# Mutating a minibinder against 6-carboxy-5,6,7,8-tetrahydropterin synthase

The target is 6-carboxy-5,6,7,8-tetrahydropterin synthase from Bacillales. Its site centres on a glutamate-rich stretch near the C-terminus, mostly β-strand, with neighbouring strands and a helix.

Target sequence: MKQKYHLVKHFWIACAHRVPNAGKCDRIHGHNYKVTFCIEGSKLDDKGMLIDFRDVKHSIEDKYDHYLLNDFPEFDVDQGGSAPSTEKVAEVFYSIIKDLCLMKINQPKVKWVEVQETNEVFVRYSEELEN

Starting minibinder, 81 residues: GVELEDIEYDPEEKEAVLTFRNDDGNKYVAIFLVKKEDGKIRIYTSVFPADGSDISEEDKDEIFELSDEYRDEIVDELLNN

Structure prediction before any mutation:
Amino acid sequence: MKQKYHLVKHFWIACAHRVPNAGKCDRIHGHNYKVTFCIEGSKLDDKGMLIDFRDVKHSIEDKYDHYLLNDFPEFDVDQGGSAPSTEKVAEVFYSIIKDLCLMKINQPKVKWVEVQETNEVFVRYSEELEN
Amino acid sequence: GVELEDIEYDPEEKEAVLTFRNDDGNKYVAIFLVKKEDGKIRIYTSVFPADGSDISEEDKDEIFELSDEYRDEIVDELLNN
Repeated sequence: MKQKYHLVKHFWIACAHRVPNAGKCDRIHGHNYKVTFCIEGSKLDDKGMLIDFRDVKHSIEDKYDHYLLNDFPEFDVDQGGSAPSTEKVAEVFYSIIKDLCLMKINQPKVKWVEVQETNEVFVRYSEELEN
Repeated sequence: GVELEDIEYDPEEKEAVLTFRNDDGNKYVAIFLVKKEDGKIRIYTSVFPADGSDISEEDKDEIFELSDEYRDEIVDELLNN
């Protein structure tokens, strides 16, 4: 029976996004997002970790914390991105963590990312290859 | 804990709605949205209360766990119908 390790951790980031306002100046709306991720794998690195939680946190926090999400291409419809709904935020954060995992020799894999925008609404993103 | 009460599929919208109830009678919803793009199946699961109540971390985690037990069935039903 193969043993799998799981890393489930969270961090908070403060982001803003622009909300269309019916032909008036767009409104800027701020959120504290709770970001939770699940990474799994069968092999630890040479420090005994699946991945360093601080690297995961910083890969997202350093880019987006205290910024307007709409200014980034992935959240800018005019540049081929999507408006920063909670679903899209979860998807983008998943992709960043996935890329970070792909760089690790011990090959951890991100299973899902969960984003909480309010006290009451939680969105998880996951994906599978189509085969 | 929480218990699943109902699953409704909407293959046209590629959505499934799961309804849960906890021991106190509070009602919660998990909504799956499934998209098939770029050789991937993208799965978005939203969990929220149906009755305006708060949701505990324990109940939220249990709802995601129970919902995940139906993930393969949900994906098959939404994409192959």

The binder's fourth strand pairs, backbone to backbone, with the target strand from F122 to E128, and its helix lies alongside. All structures and effects here are predictions, and real binding may differ.

## 1. F32W/T45V

With F32W/T45V the modelled interface improves, and the mutant becomes the current lead. Binder position 32 makes no steady target contact before or after, while V45 keeps threonine's backbone hydrogen bond to target R124. Valine suits a β-strand, but the contacts explain neither the gain nor which mutation supplies it.

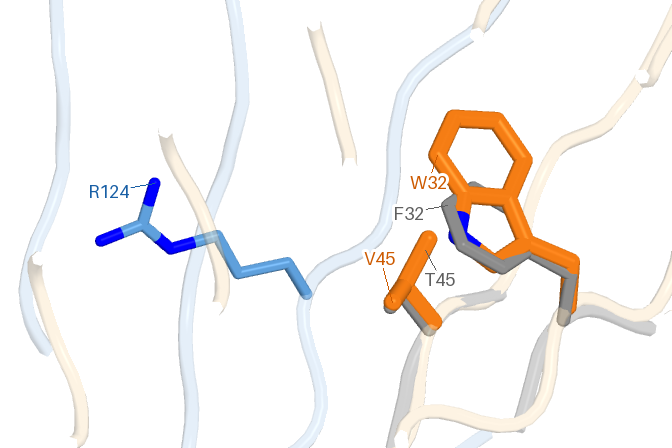
T45V and F32W with target R124; old side chains are gray, new ones orange and target residues blue. These views use one predicted model apiece and draw its polar contacts as dashes; the text counts only contacts that most of the models share.

## 2. F64V

F64V scores far below the current lead. In the binder helix, F64 packs against target E114, F122 and R124; with valine, no reliable pose emerges. The smaller side chain probably cannot cover this patch.

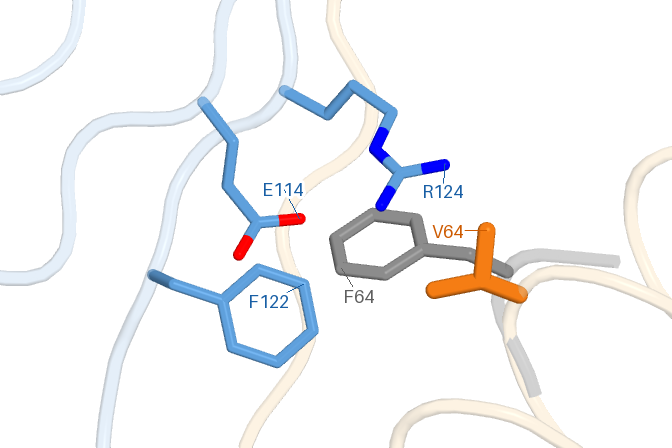
F64V with target E114, F122 and R124.

## 3. D54Y/F64E

The predicted effect of D54Y/F64E is strongly negative, and the binder's placement becomes uncertain. Tyrosine removes a loop charge near target E120, while glutamate puts an acid where the ring met target E114. Losing F64 is the likelier cause, given mutant 2.

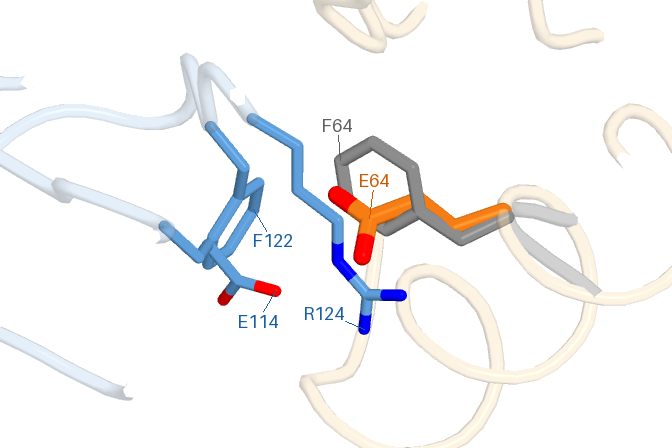
F64E, overlaid on the earlier design's pose, with target E114, F122 and R124.

## 4. I41H/P49H

The modelled interface deteriorates sharply with I41H/P49H. In the current lead, I41 bonds to the backbone of target E128 and P49 rests on target E120, at opposite ends of the paired strand. The mutant has no dependable pose, and either histidine could be responsible.

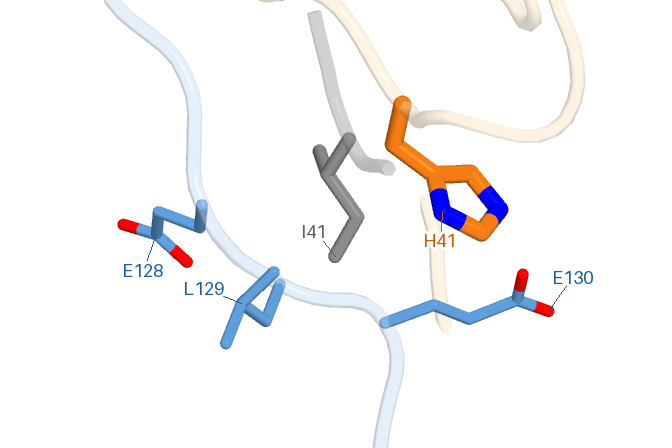
I41H, overlaid on the earlier design's pose, with target E128, L129 and E130.

## 5. K36Y/S46W

K36Y/S46W scores level with the current lead and is not kept. Y36, in the third strand, still packs on target E130 but forfeits lysine's salt bridge. W46 lies against target E87 and V123, which serine only grazes. The changes may cancel, or both may matter little.

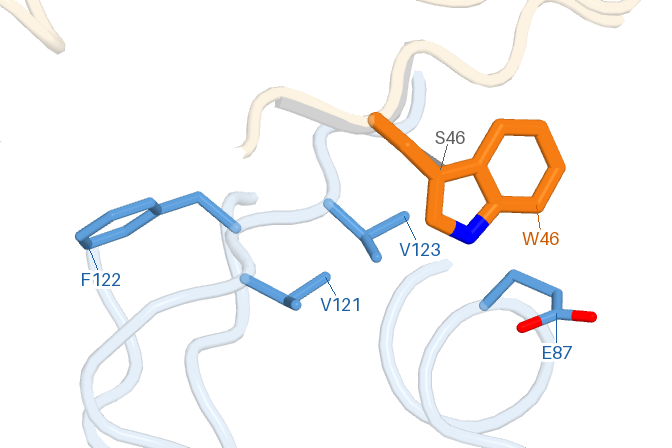
S46W with target E87, V121, F122 and V123.

## 6. K40Q/E57Q

K40Q/E57Q is predicted to bind much more weakly. On the paired strand, Q40 still touches target E127 but cannot form lysine's salt bridge. In the helix, Q57 trades a salt bridge with target K34 for a hydrogen bond to target Q116. Either lost charge pair could contribute.

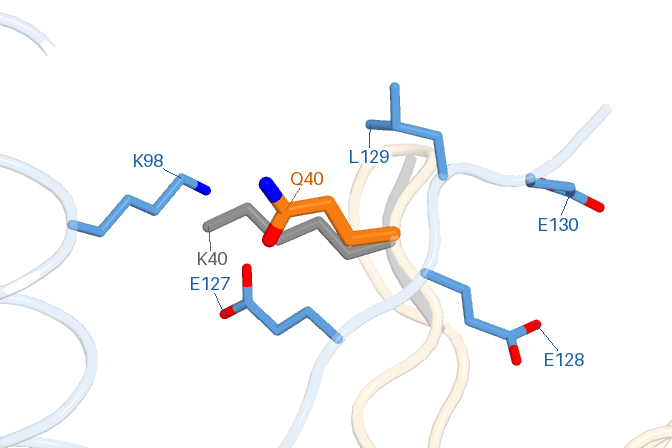
K40Q with target K98, E127, E128, L129 and E130.

## 7. E57S

E57S leaves the modelled interface about as good as before and is not adopted. Serine loses the salt bridge to target K34 and forms nothing steady instead. That bridge therefore seems dispensable, pointing to K40Q as the likelier liability in mutant 6.

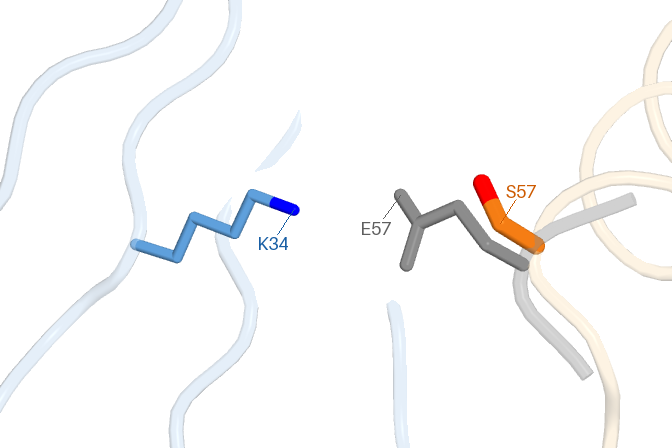
E57S with target K34.

## 8. Y44F/D61K

Y44F/D61K falls far below the current lead. F44 packs on target E87, E91 and Y125 but lacks the hydroxyl that bonds to E91. K61, in the helix, loses aspartate's salt bridge with target R124. Binder R42 also gives up its bonds to target Y125 and E127. These polar losses plausibly matter, though their shares are unknown.

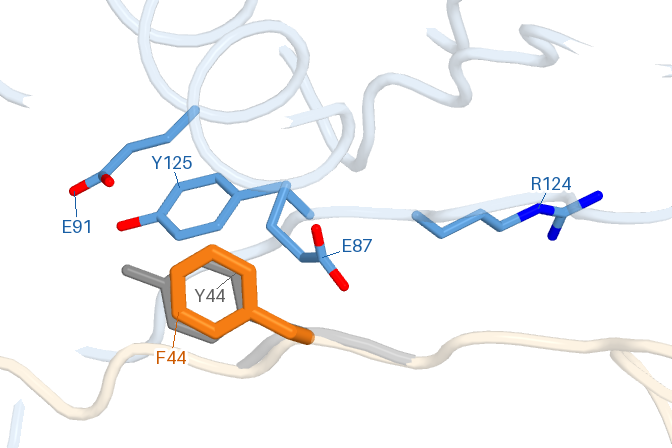
Y44F with target E87, E91, R124 and Y125.

## 9. V47K/E57G

For V47K/E57G the predicted effect is negative. K47 leans on target F122 but loses valine's backbone bond to it, and binder I55 disengages from the same ring. G57 drops the apparently dispensable bridge to target K34. Disturbed strand pairing is a likely cause, although glycine may also loosen the helix.

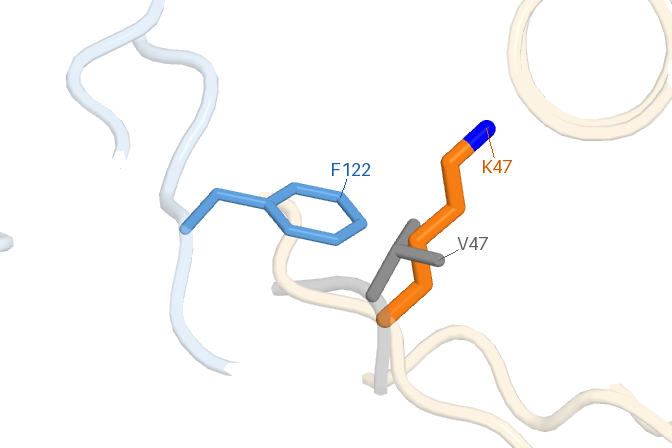
V47K with target F122.

## 10. I41V

The predicted effect of I41V is neutral, so the current lead stands. Valine preserves the backbone hydrogen bond to target E128, suggesting that either β-branched side chain supports the pairing.

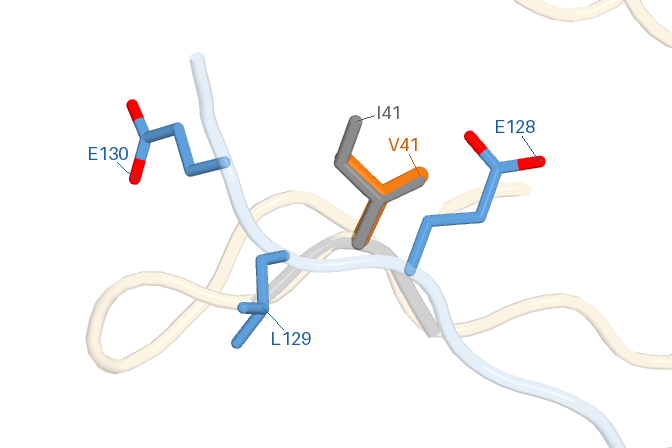
I41V with target E128, L129 and E130.

## 11. V45W

V45W is predicted to bind far more weakly. Tryptophan retains the backbone bond to target R124 and adds packing on R124, Y125 and S126, while binder F48 leaves target V121. Despite the extra contact, the bulky ring may distort the fit in the middle of the paired strand.

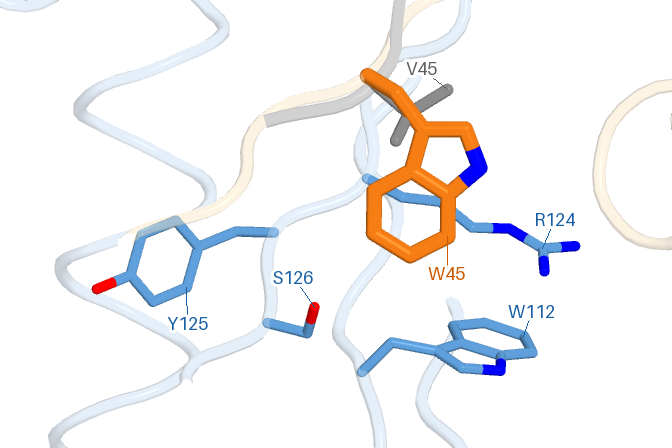
V45W with target W112, R124, Y125 and S126.

## 12. K36R/K60L

K36R/K60L makes the modelled interface deteriorate greatly. R36 reproduces lysine's contacts with target E130. In the helix, L60 still packs on target F122 but loses the salt bridge to E114, and neighbouring D61 loses its bridge to target R124. The disruption of this charge network makes K60L the stronger suspect.

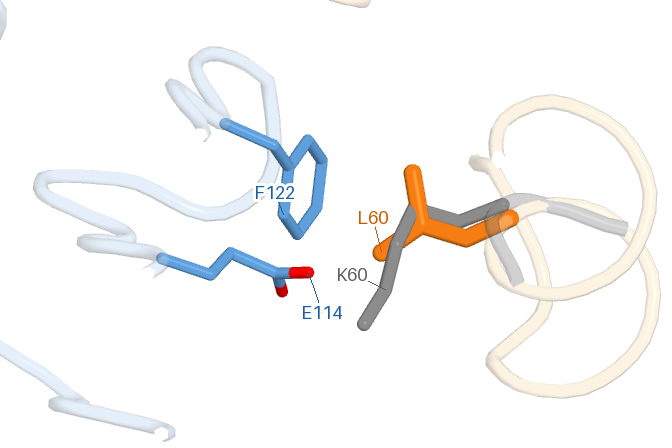
K60L with target E114 and F122.

## 13. S46M/R71S

S46M/R71S also scores far below the current lead. M46 adds packing on target E87, V121 and V123, whereas S71, in the helix, loses arginine's hydrogen bond to target S126 and salt bridge with E128. Since mutant 5 accommodates a larger residue at 46, losing the arginine is probably more costly.

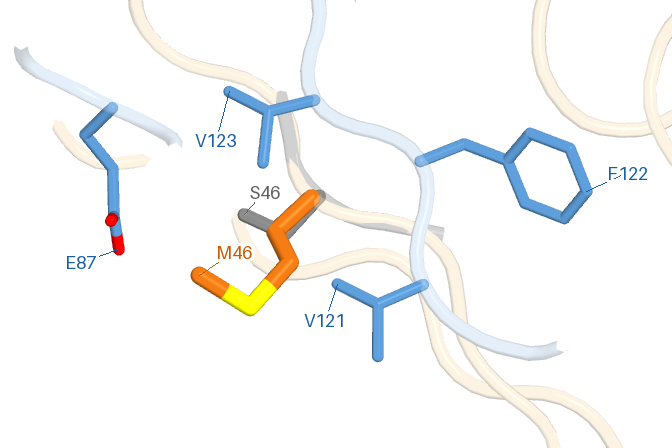
S46M with target E87, V121, F122 and V123.

## 14. R42K/D72S

R42K/D72S is predicted to bind more tightly and becomes the current lead. K42 keeps the salt bridge to target E91 and the packing on Y125, but not arginine's bonds to Y125 and E127. Binder Y44 gains packing on target E91. S72 removes a helix charge near target E128, which may relieve repulsion, though neither mutation is tested alone.

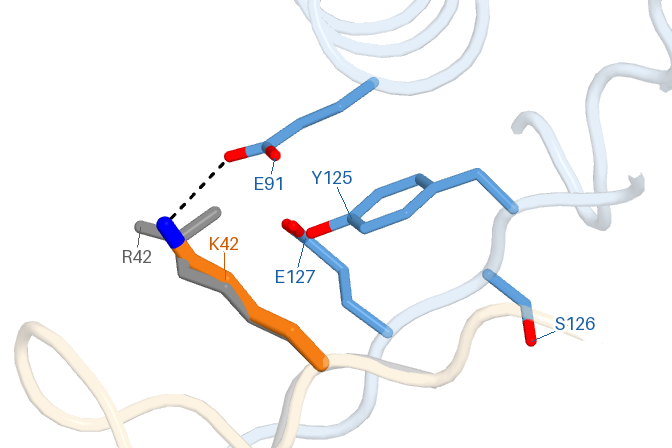
R42K with target E91, Y125, S126 and E127.

## 15. F48S

F48S has a positive predicted effect and is carried into the current lead. On the paired strand, phenylalanine packs against target V121, whereas serine only brushes E120 and V121. The ring is evidently unnecessary in the model, but the contacts do not reveal why removing it helps.

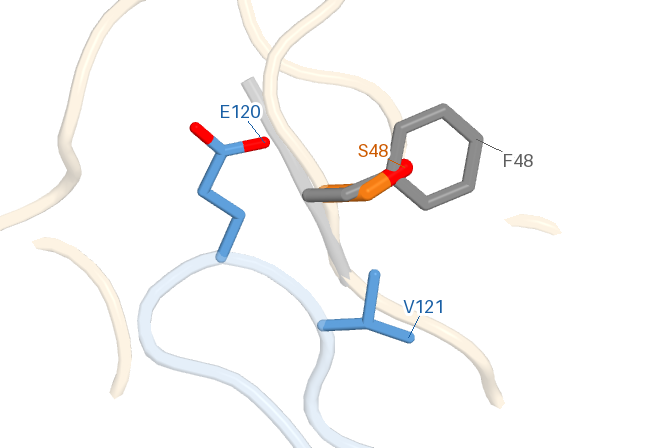
F48S with target E120 and V121.

## 16. I43Y/V47Y

I43Y/V47Y scores below the current lead. Both tyrosines preserve the strand pairing; Y43 adds packing on target S126 and a hydrogen bond to E128, and Y47 packs on F122. However, binder I55, E57 and K60 lose contacts with target F122, K34 and E114, respectively. The rings may be displacing the helix and its preceding loop.

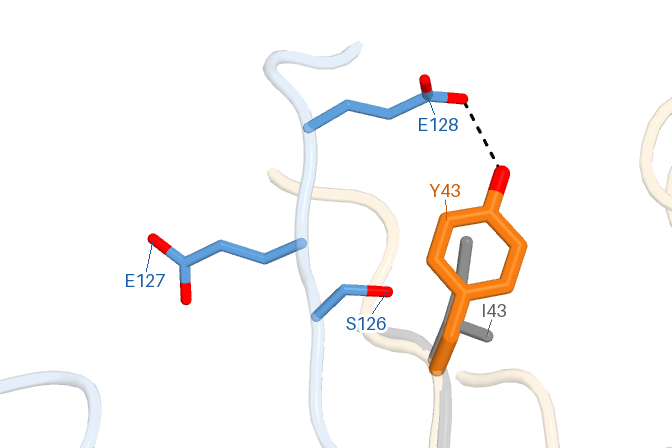
I43Y with target S126, E127 and E128.

## 17. K40R/P49S

Predicted binding is essentially unchanged by K40R/P49S, which is set aside. R40 maintains the salt bridge to target E127, consistent with a need for positive charge here. S49 exchanges proline's packing on target E120 for a backbone hydrogen bond, which its free amide can donate.

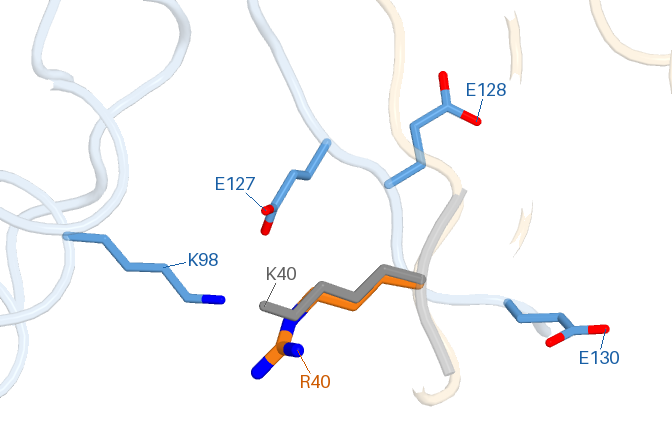
K40R with target K98, E127, E128 and E130.

## 18. S53E/F64K

With S53E/F64K, the modelled interface deteriorates severely. Loop position 53 has no lasting target contact in either form. K64 packs on target F122 and R124 and forms a salt bridge with E114, but brings positive charge close to R124, and binder I55 loses its packing on target F122. Lysine appears to be another poor substitute for the ring.

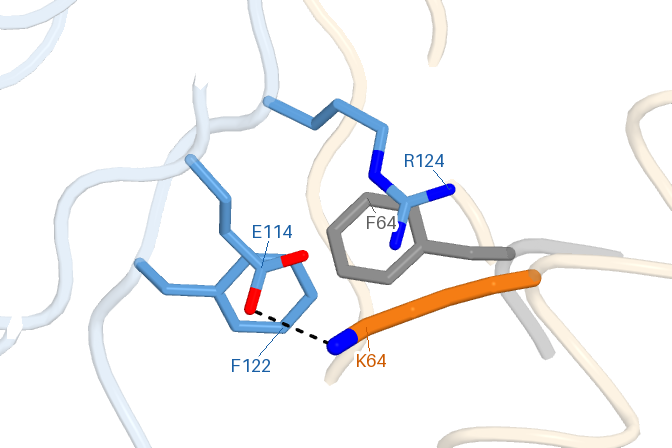
F64K with target E114, F122 and R124.

## 19. I43Y/V45L

I43Y/V45L is predicted to bind more weakly than the current lead. Y43 again hydrogen-bonds to target E128, while binder R71 loses its salt bridge to that residue. L45 keeps the backbone bond to target R124. Tyrosine may compete with the arginine, although leucine's contribution cannot be separated.

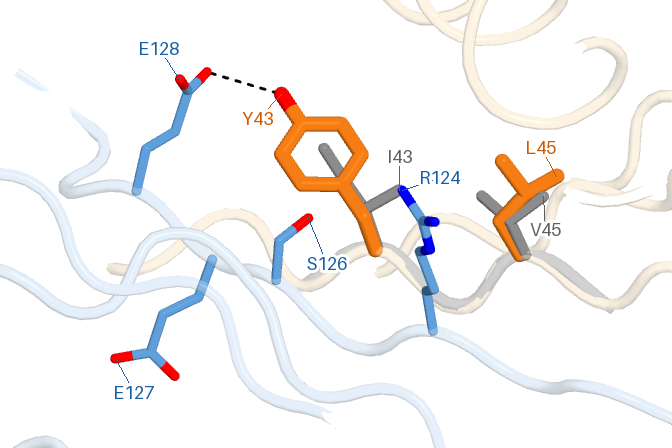
I43Y and V45L with target R124, S126, E127 and E128.

## What the target favors

The best design is mutant 15, which carries F32W/R42K/T45V/F48S/D72S. It scores far above the starting design, with a confidently predicted interface.

Final sequence: GVELEDIEYDPEEKEAVLTFRNDDGNKYVAIWLVKKEDGKIKIYVSVSPADGSDISEEDKDEIFELSDEYRSEIVDELLNN

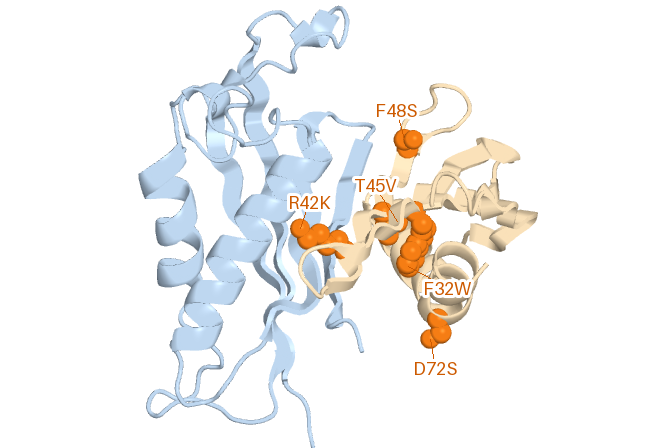
The final complex, with the target pale blue, the binder pale orange and side chains that differ from the start as orange spheres.

The predictions favor strand pairing through binder positions 41, 43, 45 and 47, with compact, β-branched side chains. Serine is preferred to phenylalanine at 48. Binder F64, covering target E114, F122 and R124, has the clearest support, as every mutant replacing it fares far worse.

Around this core, the model appears to favor complementary polar groups, though the evidence comes mostly from paired mutations. Binder K40 or R40 meets target E127, K42 and Y44 meet E91, K60 meets E114, D61 meets R124, and R71 meets S126 and E128. The bridge from binder E57 seems optional.

The predictions argue against shrinking or charging position 64, neutralizing the basic residues at 40, 60 and 71, keeping an acid at 72 near target E128, and placing bulky residues at 43, 45 or 47, even when they add contact.